Student: Which surface of the target does this nanobody cover? The target is a ribosomal protein eL8/eL30/eS12/Gadd45 domain-containing protein from Eubacteriales.

Target sequence: MTKWRRNCWLMNDRLLSLLGLARRAGRLSLGNDPVLSSMEEGKVKLVLVCPDLSQRTLKGIESRAEAFGVPLVTIEQTMDQVSMSLGKRCGVLALNDEGFARKALTLTKTNGEDLII

Starting nanobody: DVQLVESGGGLVQPGGSLRLSCAASGFTFSLYGMGWFRQAPGKEREFIGAINSIGDRTYYAVSEKGRFTISRDNSKNTLYLQMNSLRPEDTAVYYCAALYPRVVYGRGAEFYDYWGQGTLVTVSS

The predicted pose of the binder on its target:
């Protein structure tokens, strides 16, 4: 019952909307290889991984984020939700801008009842 | 309900060693990555290092490499910091902290949800 209402209510996904803005601004890397390349160039401020990312890929990204001193978060959105919103199916993304990264981090911390009115 | 309580601080001579403990309660300790920070008087809080939830990966600030060891015992809900070769500049209040559940890794204080009250370590002759 609640699953149907959640899907039918078409809630604005604030994180996916933010990532779309970041992509249009040229501040988002999508996919494992572009994210790794951006980290090596020192551009990345935050790495985001989908919960359905394989453990093998996750461990690889974790090791690289630690090596470059880049924070890493798991988001709630699946690779399919990312694909529907951003037009590319990927499980690893990077924000290359401090402002977008701070907003994204705030949104990942607030996943409870702290809703917009 | 969440508590992080540091202990084991005190006065120690330069070159000495000290082991800090952080007792956790009010949350499922084994699901959280943990970190250690310190703050000297008049300075910003400084990242020392972190350990993942299962305890098989540790991360250290470059300046602390080789002197400090982070470990955890999930059966006792306790985080540890072993400090060796202590120097007067290590004098600070030491804090343990729990990462936000969705944060896998982060050095800044903004990545940590729960904080202890701190334990004072004084390194002096």
């Amino acid at each position: 019952m609640t699953k149907w209402r959640r899907n039918c209510w078409l809630m604005n996904d604030r994180l996916l909307s933010l990532l779309g803005l970041a992509r249009r601004a040229g501040r988002l890397s999508l996919g494992n290889d572009p994210v790794l390349s951006s980290m090596e160039e020192g551009k990345v401020k935050l790495v985001l991984v989908c919960p359905d990312l394989s453990q093998r890929t996750l461990k690889g990204i974790e090791s690289r984020a630690e090596a470059f001193g880049v924070p890493l978060v798991t988001i709630e959105q699946t690779m399919d939700q990312v694909s529907m919103s951003l037009g590319k199916r990927c499980g690893v993304l990077a924000l290359n801008d401090e402002g977008f990264a701070r907003k994204a981090l705030t949104l990942t911390k607030t996943n409870g009842e702290d809703l917009i009115i | 309900d969440v508590q992080l309580v540091e202990s084991g601080g005190g006065l120690v001579q330069p070159g000495g060693s000290l082991r800090l403990s952080c007792a956790a309660s009010g949350f499922t300790f084994s699901l959280y990555g943990m970190g250690w920070f310190r703050q000297a008087p008049g300075k910003e809080r400084e990242f020392i290092g972190a350990i993942n939830s299962i305890g098989d990966r540790t991360y250290y600030a470059v300046s602390e490499k080789g002197r400090f060891t982070i470990s955890r015992d999930n059966s006792k809900n306790t985080l540890y910091l072993q400090m060796n070769s202590l120097r007067p500049e290590d004098t600070a209040v030491y804090y343990c902290a729990a990462l936000y559940p969705r944060v896998v890794y982060g050095r800044g204080a903004e990545f940590y949800d729960y904080w202890g009250q701190g334990t004072l370590v004084t390194v002096s002759s």

Tutor: It covers an exposed strand edge and the helices flanking it, mainly with its CDR3 loop. Every structure and outcome here is computed, with nothing measured at the bench. Residues are numbered sequentially along each chain, not by an antibody scheme. Each design is made from and compared with the best so far, the incumbent.

Student: What does changing the binder's tyrosine 100 to asparagine do in CDR3?

Tutor: Predicted affinity rises sharply, and this design becomes the incumbent. Both residues rest against target Lys109. Elsewhere, binder Tyr105 gains contact with target Ala65, while binder Arg102 loses its packing against target Thr74. These shifts hardly explain the gain, though a compact polar residue may fit beside the lysine better than a ring.

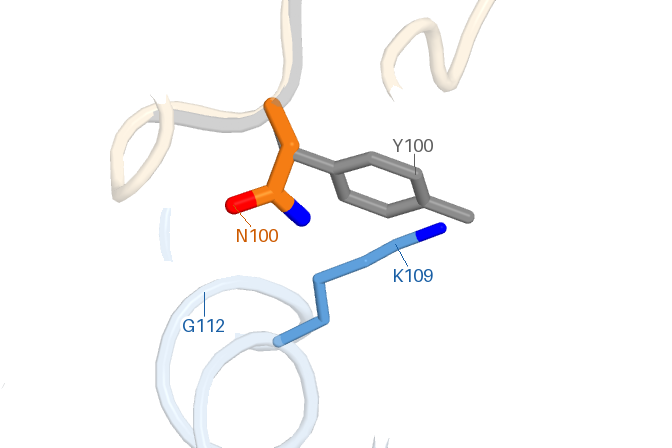
Tyrosine 100 to asparagine, with the old side chain gray, the new one orange, and target Lys109 and Gly112 blue. Throughout, dashed lines are the polar contacts of just the one model drawn; only those that persist from model to model count as bonds in the text.

Student: What about glycine 26 to isoleucine in CDR1, together with tyrosine 105 to serine in CDR3?

Tutor: That design ranks worse. Position 26 has no lasting target contact either way. Ser105 keeps the backbone hydrogen bond to target Leu72 but gives up the ring's packing against Ala65, Glu66, Gly69 and Val70. That loss is the likelier cause, although the substitutions are not separated.

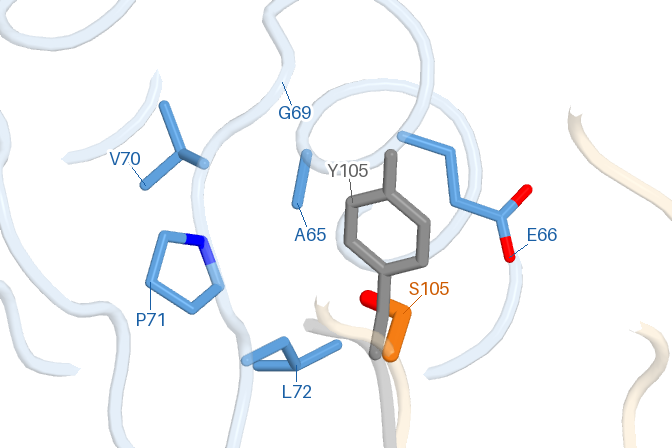
Tyrosine 105 to serine, beside target Ala65, Glu66, Gly69 and Val70.

Student: And asparagine 100 to glycine with arginine 102 to tyrosine, both in CDR3?

Tutor: Predicted affinity falls steeply. Gly100 loses touch with target Lys109. Tyr102 retains the backbone bond to target Thr74, but offers target Glu76 a hydrogen bond where arginine makes a salt bridge. Either loss could matter.

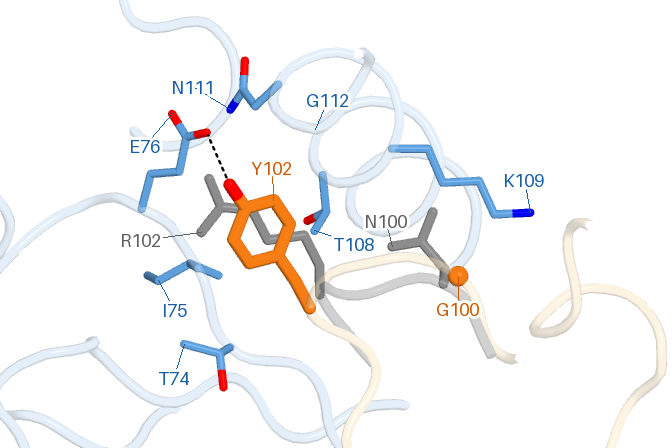
Asparagine 100 to glycine and arginine 102 to tyrosine, near target Thr74, Glu76 and Lys109.

Student: How does asparagine 100 to tryptophan fare alongside tyrosine 105 to methionine?

Tutor: It is far inferior by the score. Trp100 still meets target Lys109, while Met105 reaches target Ala65 and Glu66 but misses the loop residues Gly69 and Val70. Extra bulk at one position and reduced coverage at the other may both contribute.

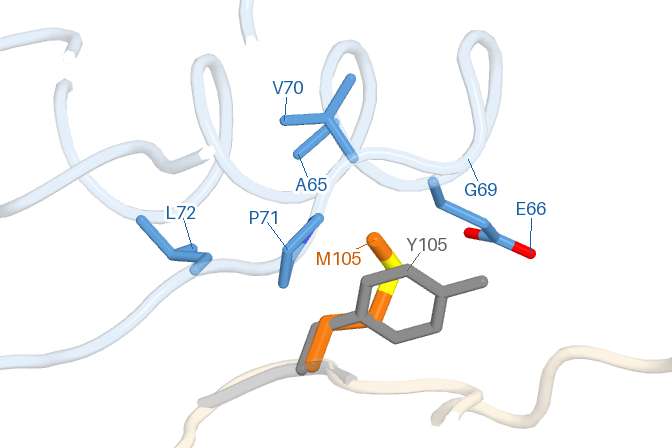
Tyrosine 105 to methionine, with target Ala65, Glu66, Gly69 and Val70.

Student: What happens with arginine 102 to glutamine alone?

Tutor: Predicted affinity decreases. The backbone bond to target Thr74 survives, but the salt bridge to Glu76 goes, as does packing against Glu76 and Thr108. Glutamine is shorter and neutral, which suggests that reach and positive charge count here.

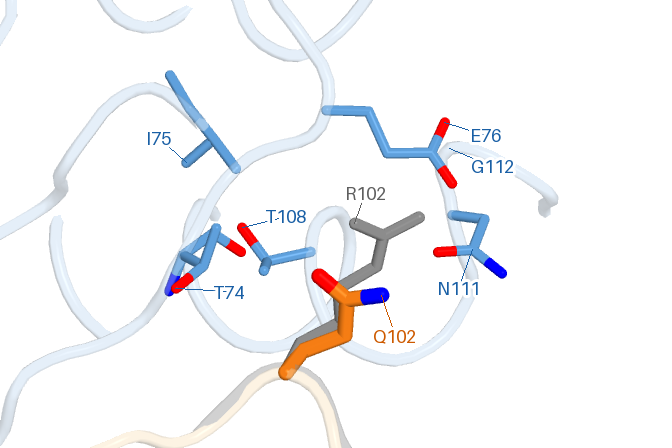
Arginine 102 to glutamine, near target Thr74, Glu76 and Thr108.

Student: And valine 104 to tyrosine, further along CDR3?

Tutor: By the model, it is less likely to bind. Valine lies against target Glu62 and Leu72. Tyrosine keeps Leu72 and adds Val49, Leu58 and Thr74, but leaves Glu62, which also loses its salt bridge with binder Arg57. Accommodating the ring may cost more than the added contacts return.

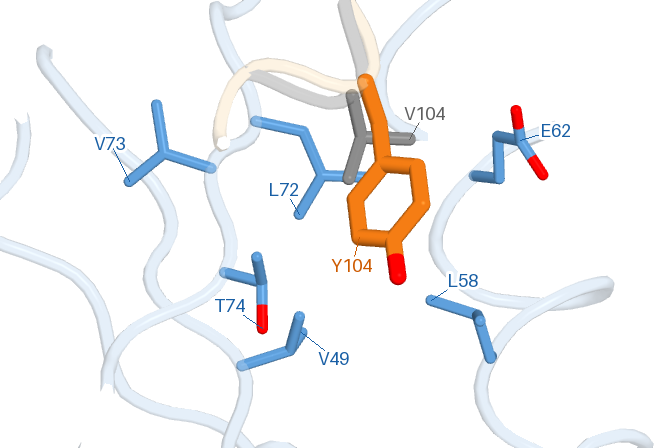
Valine 104 to tyrosine, among target Val49, Leu58, Glu62 and Leu72.

Student: What about its neighbor, valine 103 to isoleucine?

Tutor: This ranks worse. Valine only grazes target Leu72 and Val73, whereas isoleucine settles against Val73. The contacts don't account for the drop; perhaps the longer side chain sits awkwardly between neighbors bonded to the target strand.

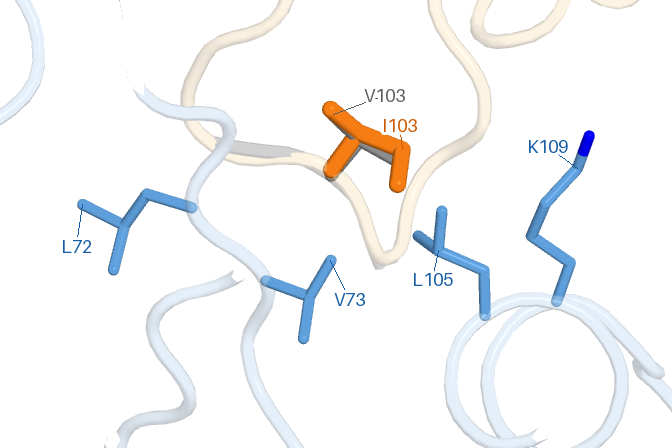
Valine 103 to isoleucine, beside target Leu72, Val73 and Leu105.

Student: What comes of tyrosine 105 to glycine?

Tutor: Predicted affinity decreases greatly, and the model cannot place the binder reliably, so the new contacts are unknown. Glycine removes the ring that covers target Ala65, Glu66, Gly69 and Val70. Its flexibility may also loosen the backbone that pairs with target Leu72.

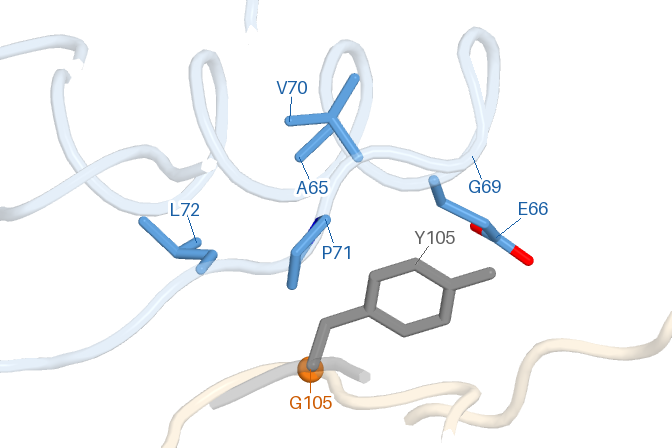
Tyrosine 105 to glycine, laid onto the incumbent's pose near target Ala65, Glu66, Gly69 and Val70.

Student: And valine 103 to threonine?

Tutor: It ranks far worse, even though threonine packs against target Val73, which valine merely brushes. The two have similar shapes, so the likely penalty is a hydroxyl in nonpolar surroundings, shedding water without finding a hydrogen-bond partner.

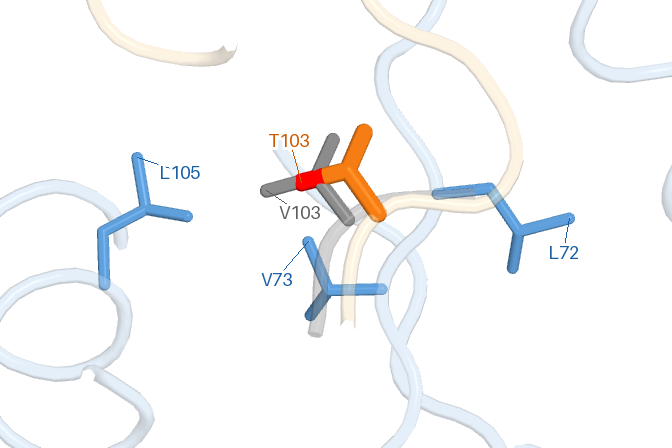
Valine 103 to threonine, with target Leu72, Val73 and Leu105.

Student: What does tyrosine 32 to arginine do in CDR1?

Tutor: Predicted affinity is essentially unchanged. Neither residue holds a steady contact with the target, which fits that indifference. The incumbent still carries only the Asn100 substitution.

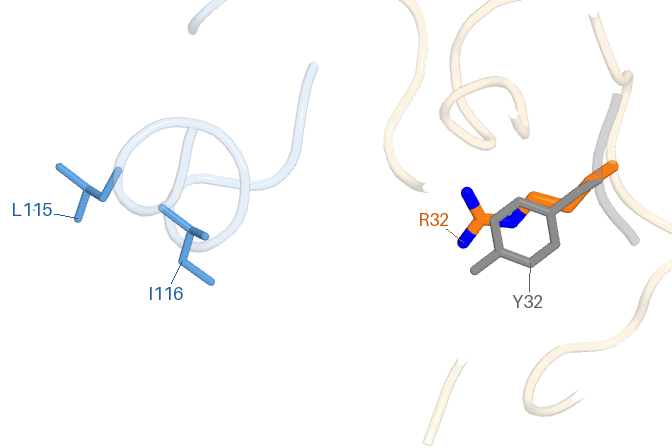
Tyrosine 32 to arginine, shown with target Leu115 and Ile116.

Student: How about valine 104 to isoleucine with tyrosine 112 to phenylalanine, both in CDR3?

Tutor: Predicted affinity increases, and both substitutions pass into the new incumbent. Ile104 keeps valine's packing against target Glu62 and Leu72 and the backbone bond to Leu72, while binder Arg102 regains packing against target Thr74. Binder position 112 has no persistent contact in either form. Isoleucine may fill its space more snugly, but the credit belongs to the pair.

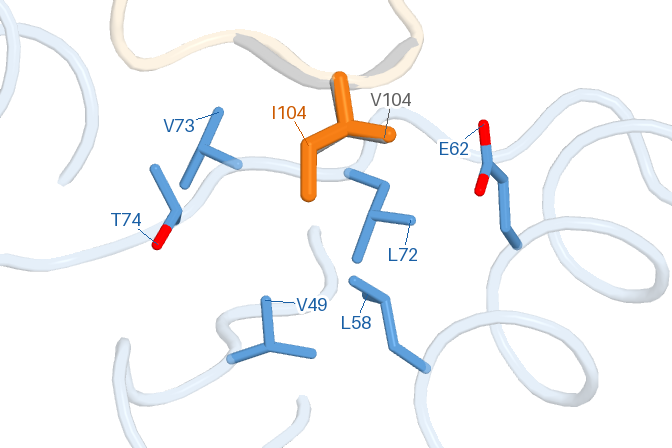
Valine 104 to isoleucine, among target Glu62, Leu72 and Thr74.

Student: What if this incumbent takes asparagine 100 to tyrosine, the starting residue?

Tutor: It becomes much less likely to bind, by the model. Asparagine lies against target Lys109, whereas the tyrosine design has no dependable pose. The preference for asparagine thus holds in this background too.

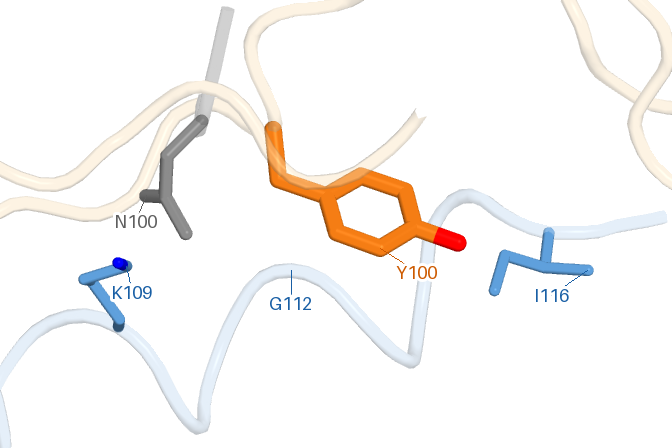
Asparagine 100 to tyrosine, overlaid on the incumbent's pose beside target Lys109, Gly112 and Ile116.

Student: And isoleucine 54 to aspartate, in CDR2?

Tutor: That design is superior by the score and becomes the incumbent. Neither residue engages the target steadily, and binder Tyr59 loses its packing against target Glu66, so the contacts leave the gain unexplained. Aspartate may simply suit a water-facing position better.

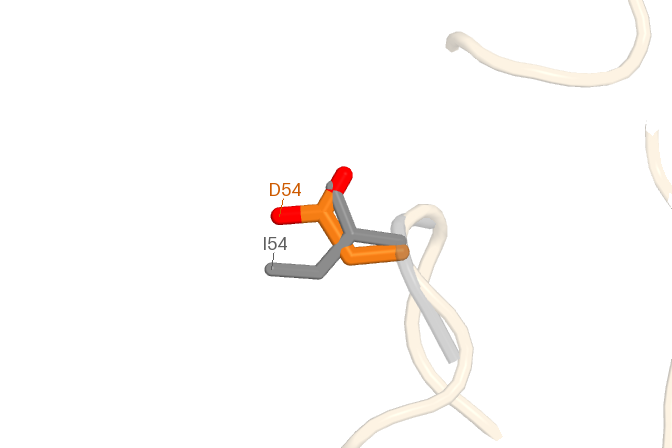
Isoleucine 54 to aspartate, with no target residue near enough to be drawn.

Student: What does asparagine 100 to tryptophan do by itself?

Tutor: Predicted affinity falls a long way. In place of asparagine's contact with target Lys109, there is no trustworthy pose to inspect. Together with the tyrosine result, this suggests that large aromatic rings fit poorly against this helix.

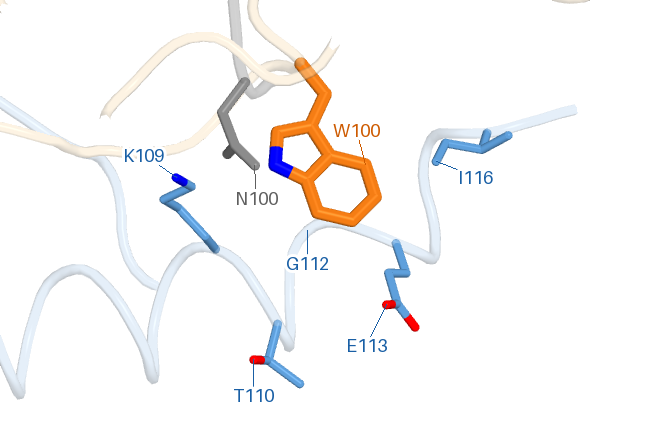
Asparagine 100 to tryptophan, superimposed on the incumbent's pose near target Lys109, Gly112, Glu113 and Ile116.

Student: How does arginine 102 to glutamine fare in the present incumbent?

Tutor: It ranks worse here too. Glutamine keeps the packing and backbone pairing with target Thr74, and even adds a hydrogen bond to that residue's backbone. This apparently cannot replace the lost salt bridge to Glu76 and packing against Glu76 and Thr108.

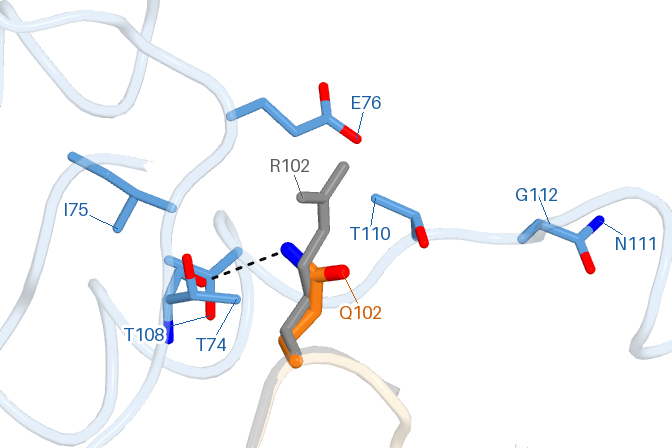
Arginine 102 to glutamine, beside target Thr74, Glu76 and Thr108.

Student: And arginine 102 to leucine?

Tutor: Predicted affinity decreases sharply. Leucine preserves the backbone bond to target Thr74 and contact with Thr108, but loses Glu76 entirely and no longer packs against Thr74. A purely nonpolar side chain seems a poorer match than glutamine for this polar, acidic patch.

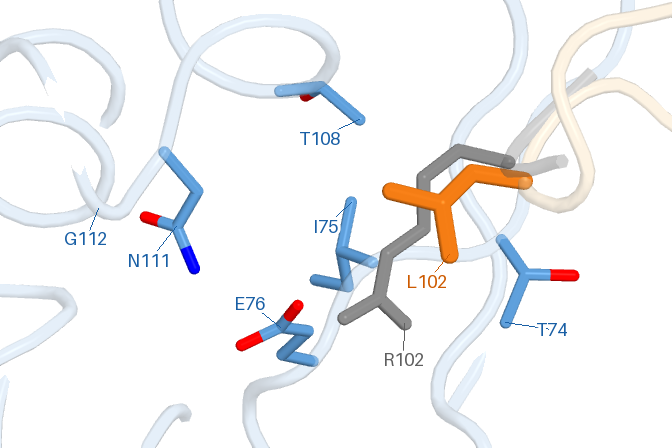
Arginine 102 to leucine, with target Thr74, Glu76 and Thr108.

Student: What about isoleucine 104 to phenylalanine?

Tutor: By the score, it is far inferior. Isoleucine fits against target Glu62, Leu72 and Thr74, while phenylalanine leaves the binder's placement uncertain. As with tyrosine here, a rigid ring may be too bulky.

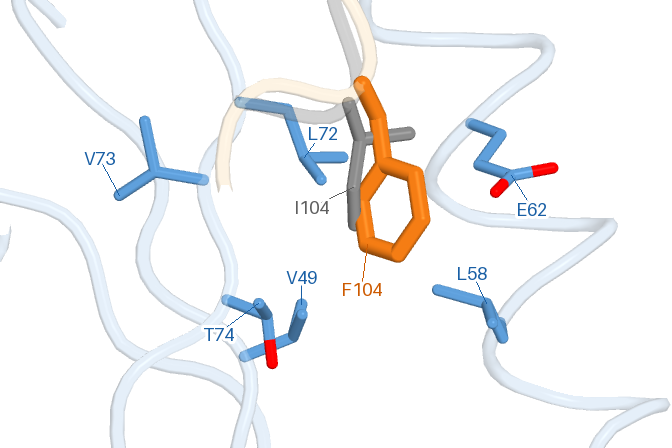
Isoleucine 104 to phenylalanine, near target Leu58, Glu62, Leu72 and Thr74.

Student: And isoleucine 104 to methionine?

Tutor: This ranks far worse. Methionine keeps isoleucine's contacts and also reaches target Leu58, while binder Arg102 trades packing against target Thr74 for another hydrogen bond to it. That doesn't explain so large a drop. Possibly a side chain branched near the backbone, like valine or isoleucine, holds the extended shape that strand pairing needs.

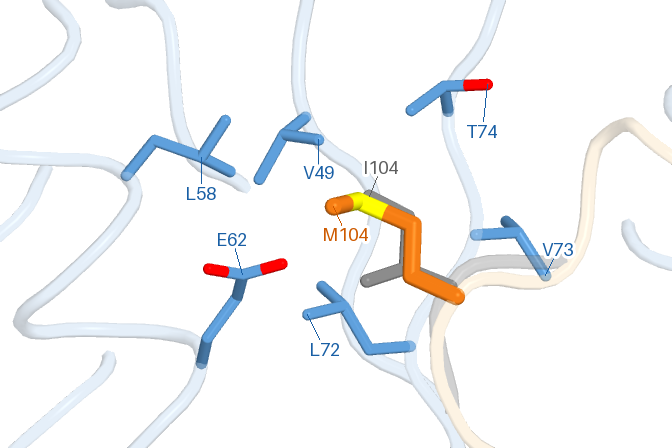
Isoleucine 104 to methionine, among target Leu58, Glu62, Leu72 and Thr74.

Student: Which design ranks best overall?

Tutor: The one combining isoleucine 54 to aspartate, tyrosine 100 to asparagine, valine 104 to isoleucine and tyrosine 112 to phenylalanine. Its predicted affinity is far above that of the start, and its interface is modelled with confidence.

Its sequence: DVQLVESGGGLVQPGGSLRLSCAASGFTFSLYGMGWFRQAPGKEREFIGAINSDGDRTYYAVSEKGRFTISRDNSKNTLYLQMNSLRPEDTAVYYCAALNPRVIYGRGAEFFDYWGQGTLVTVSS

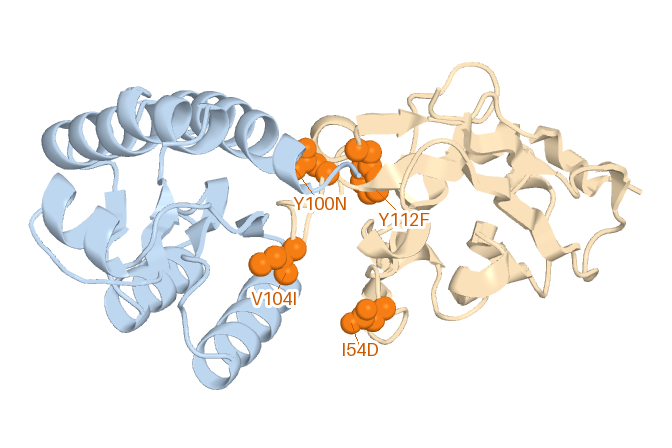
The whole final complex, with the target pale blue, the binder pale orange and side chains that differ from the start as orange spheres.

Student: So what does this target want from a binder?

Tutor: The predictions favor a CDR3 that pairs with the target's strand, with backbone bonds from binder positions 102, 104 and 105 to target Thr74 and Leu72. Many inferior designs keep those bonds, so side chains matter too.

They favor a long, positive arginine at 102 facing target Glu76, a small nonpolar valine at 103, a compact branched residue such as isoleucine at 104, and tyrosine at 105 covering the target's helix end and adjoining loop. Asparagine is preferred at 100, beside target Lys109. That lysine also makes a hydrogen bond with the backbone of binder Glu110 and a salt bridge with binder Asp113, while binder Phe111 rests on target Pro71 and Leu105, though no design varies those three binder residues. Away from the contacts, aspartate is favored over isoleucine at 54.

By these predictions, the things to avoid are large rings at 100 or 104, methionine at 104, a neutral residue at 102, extra size or polarity at 103, and stripping the ring from 105.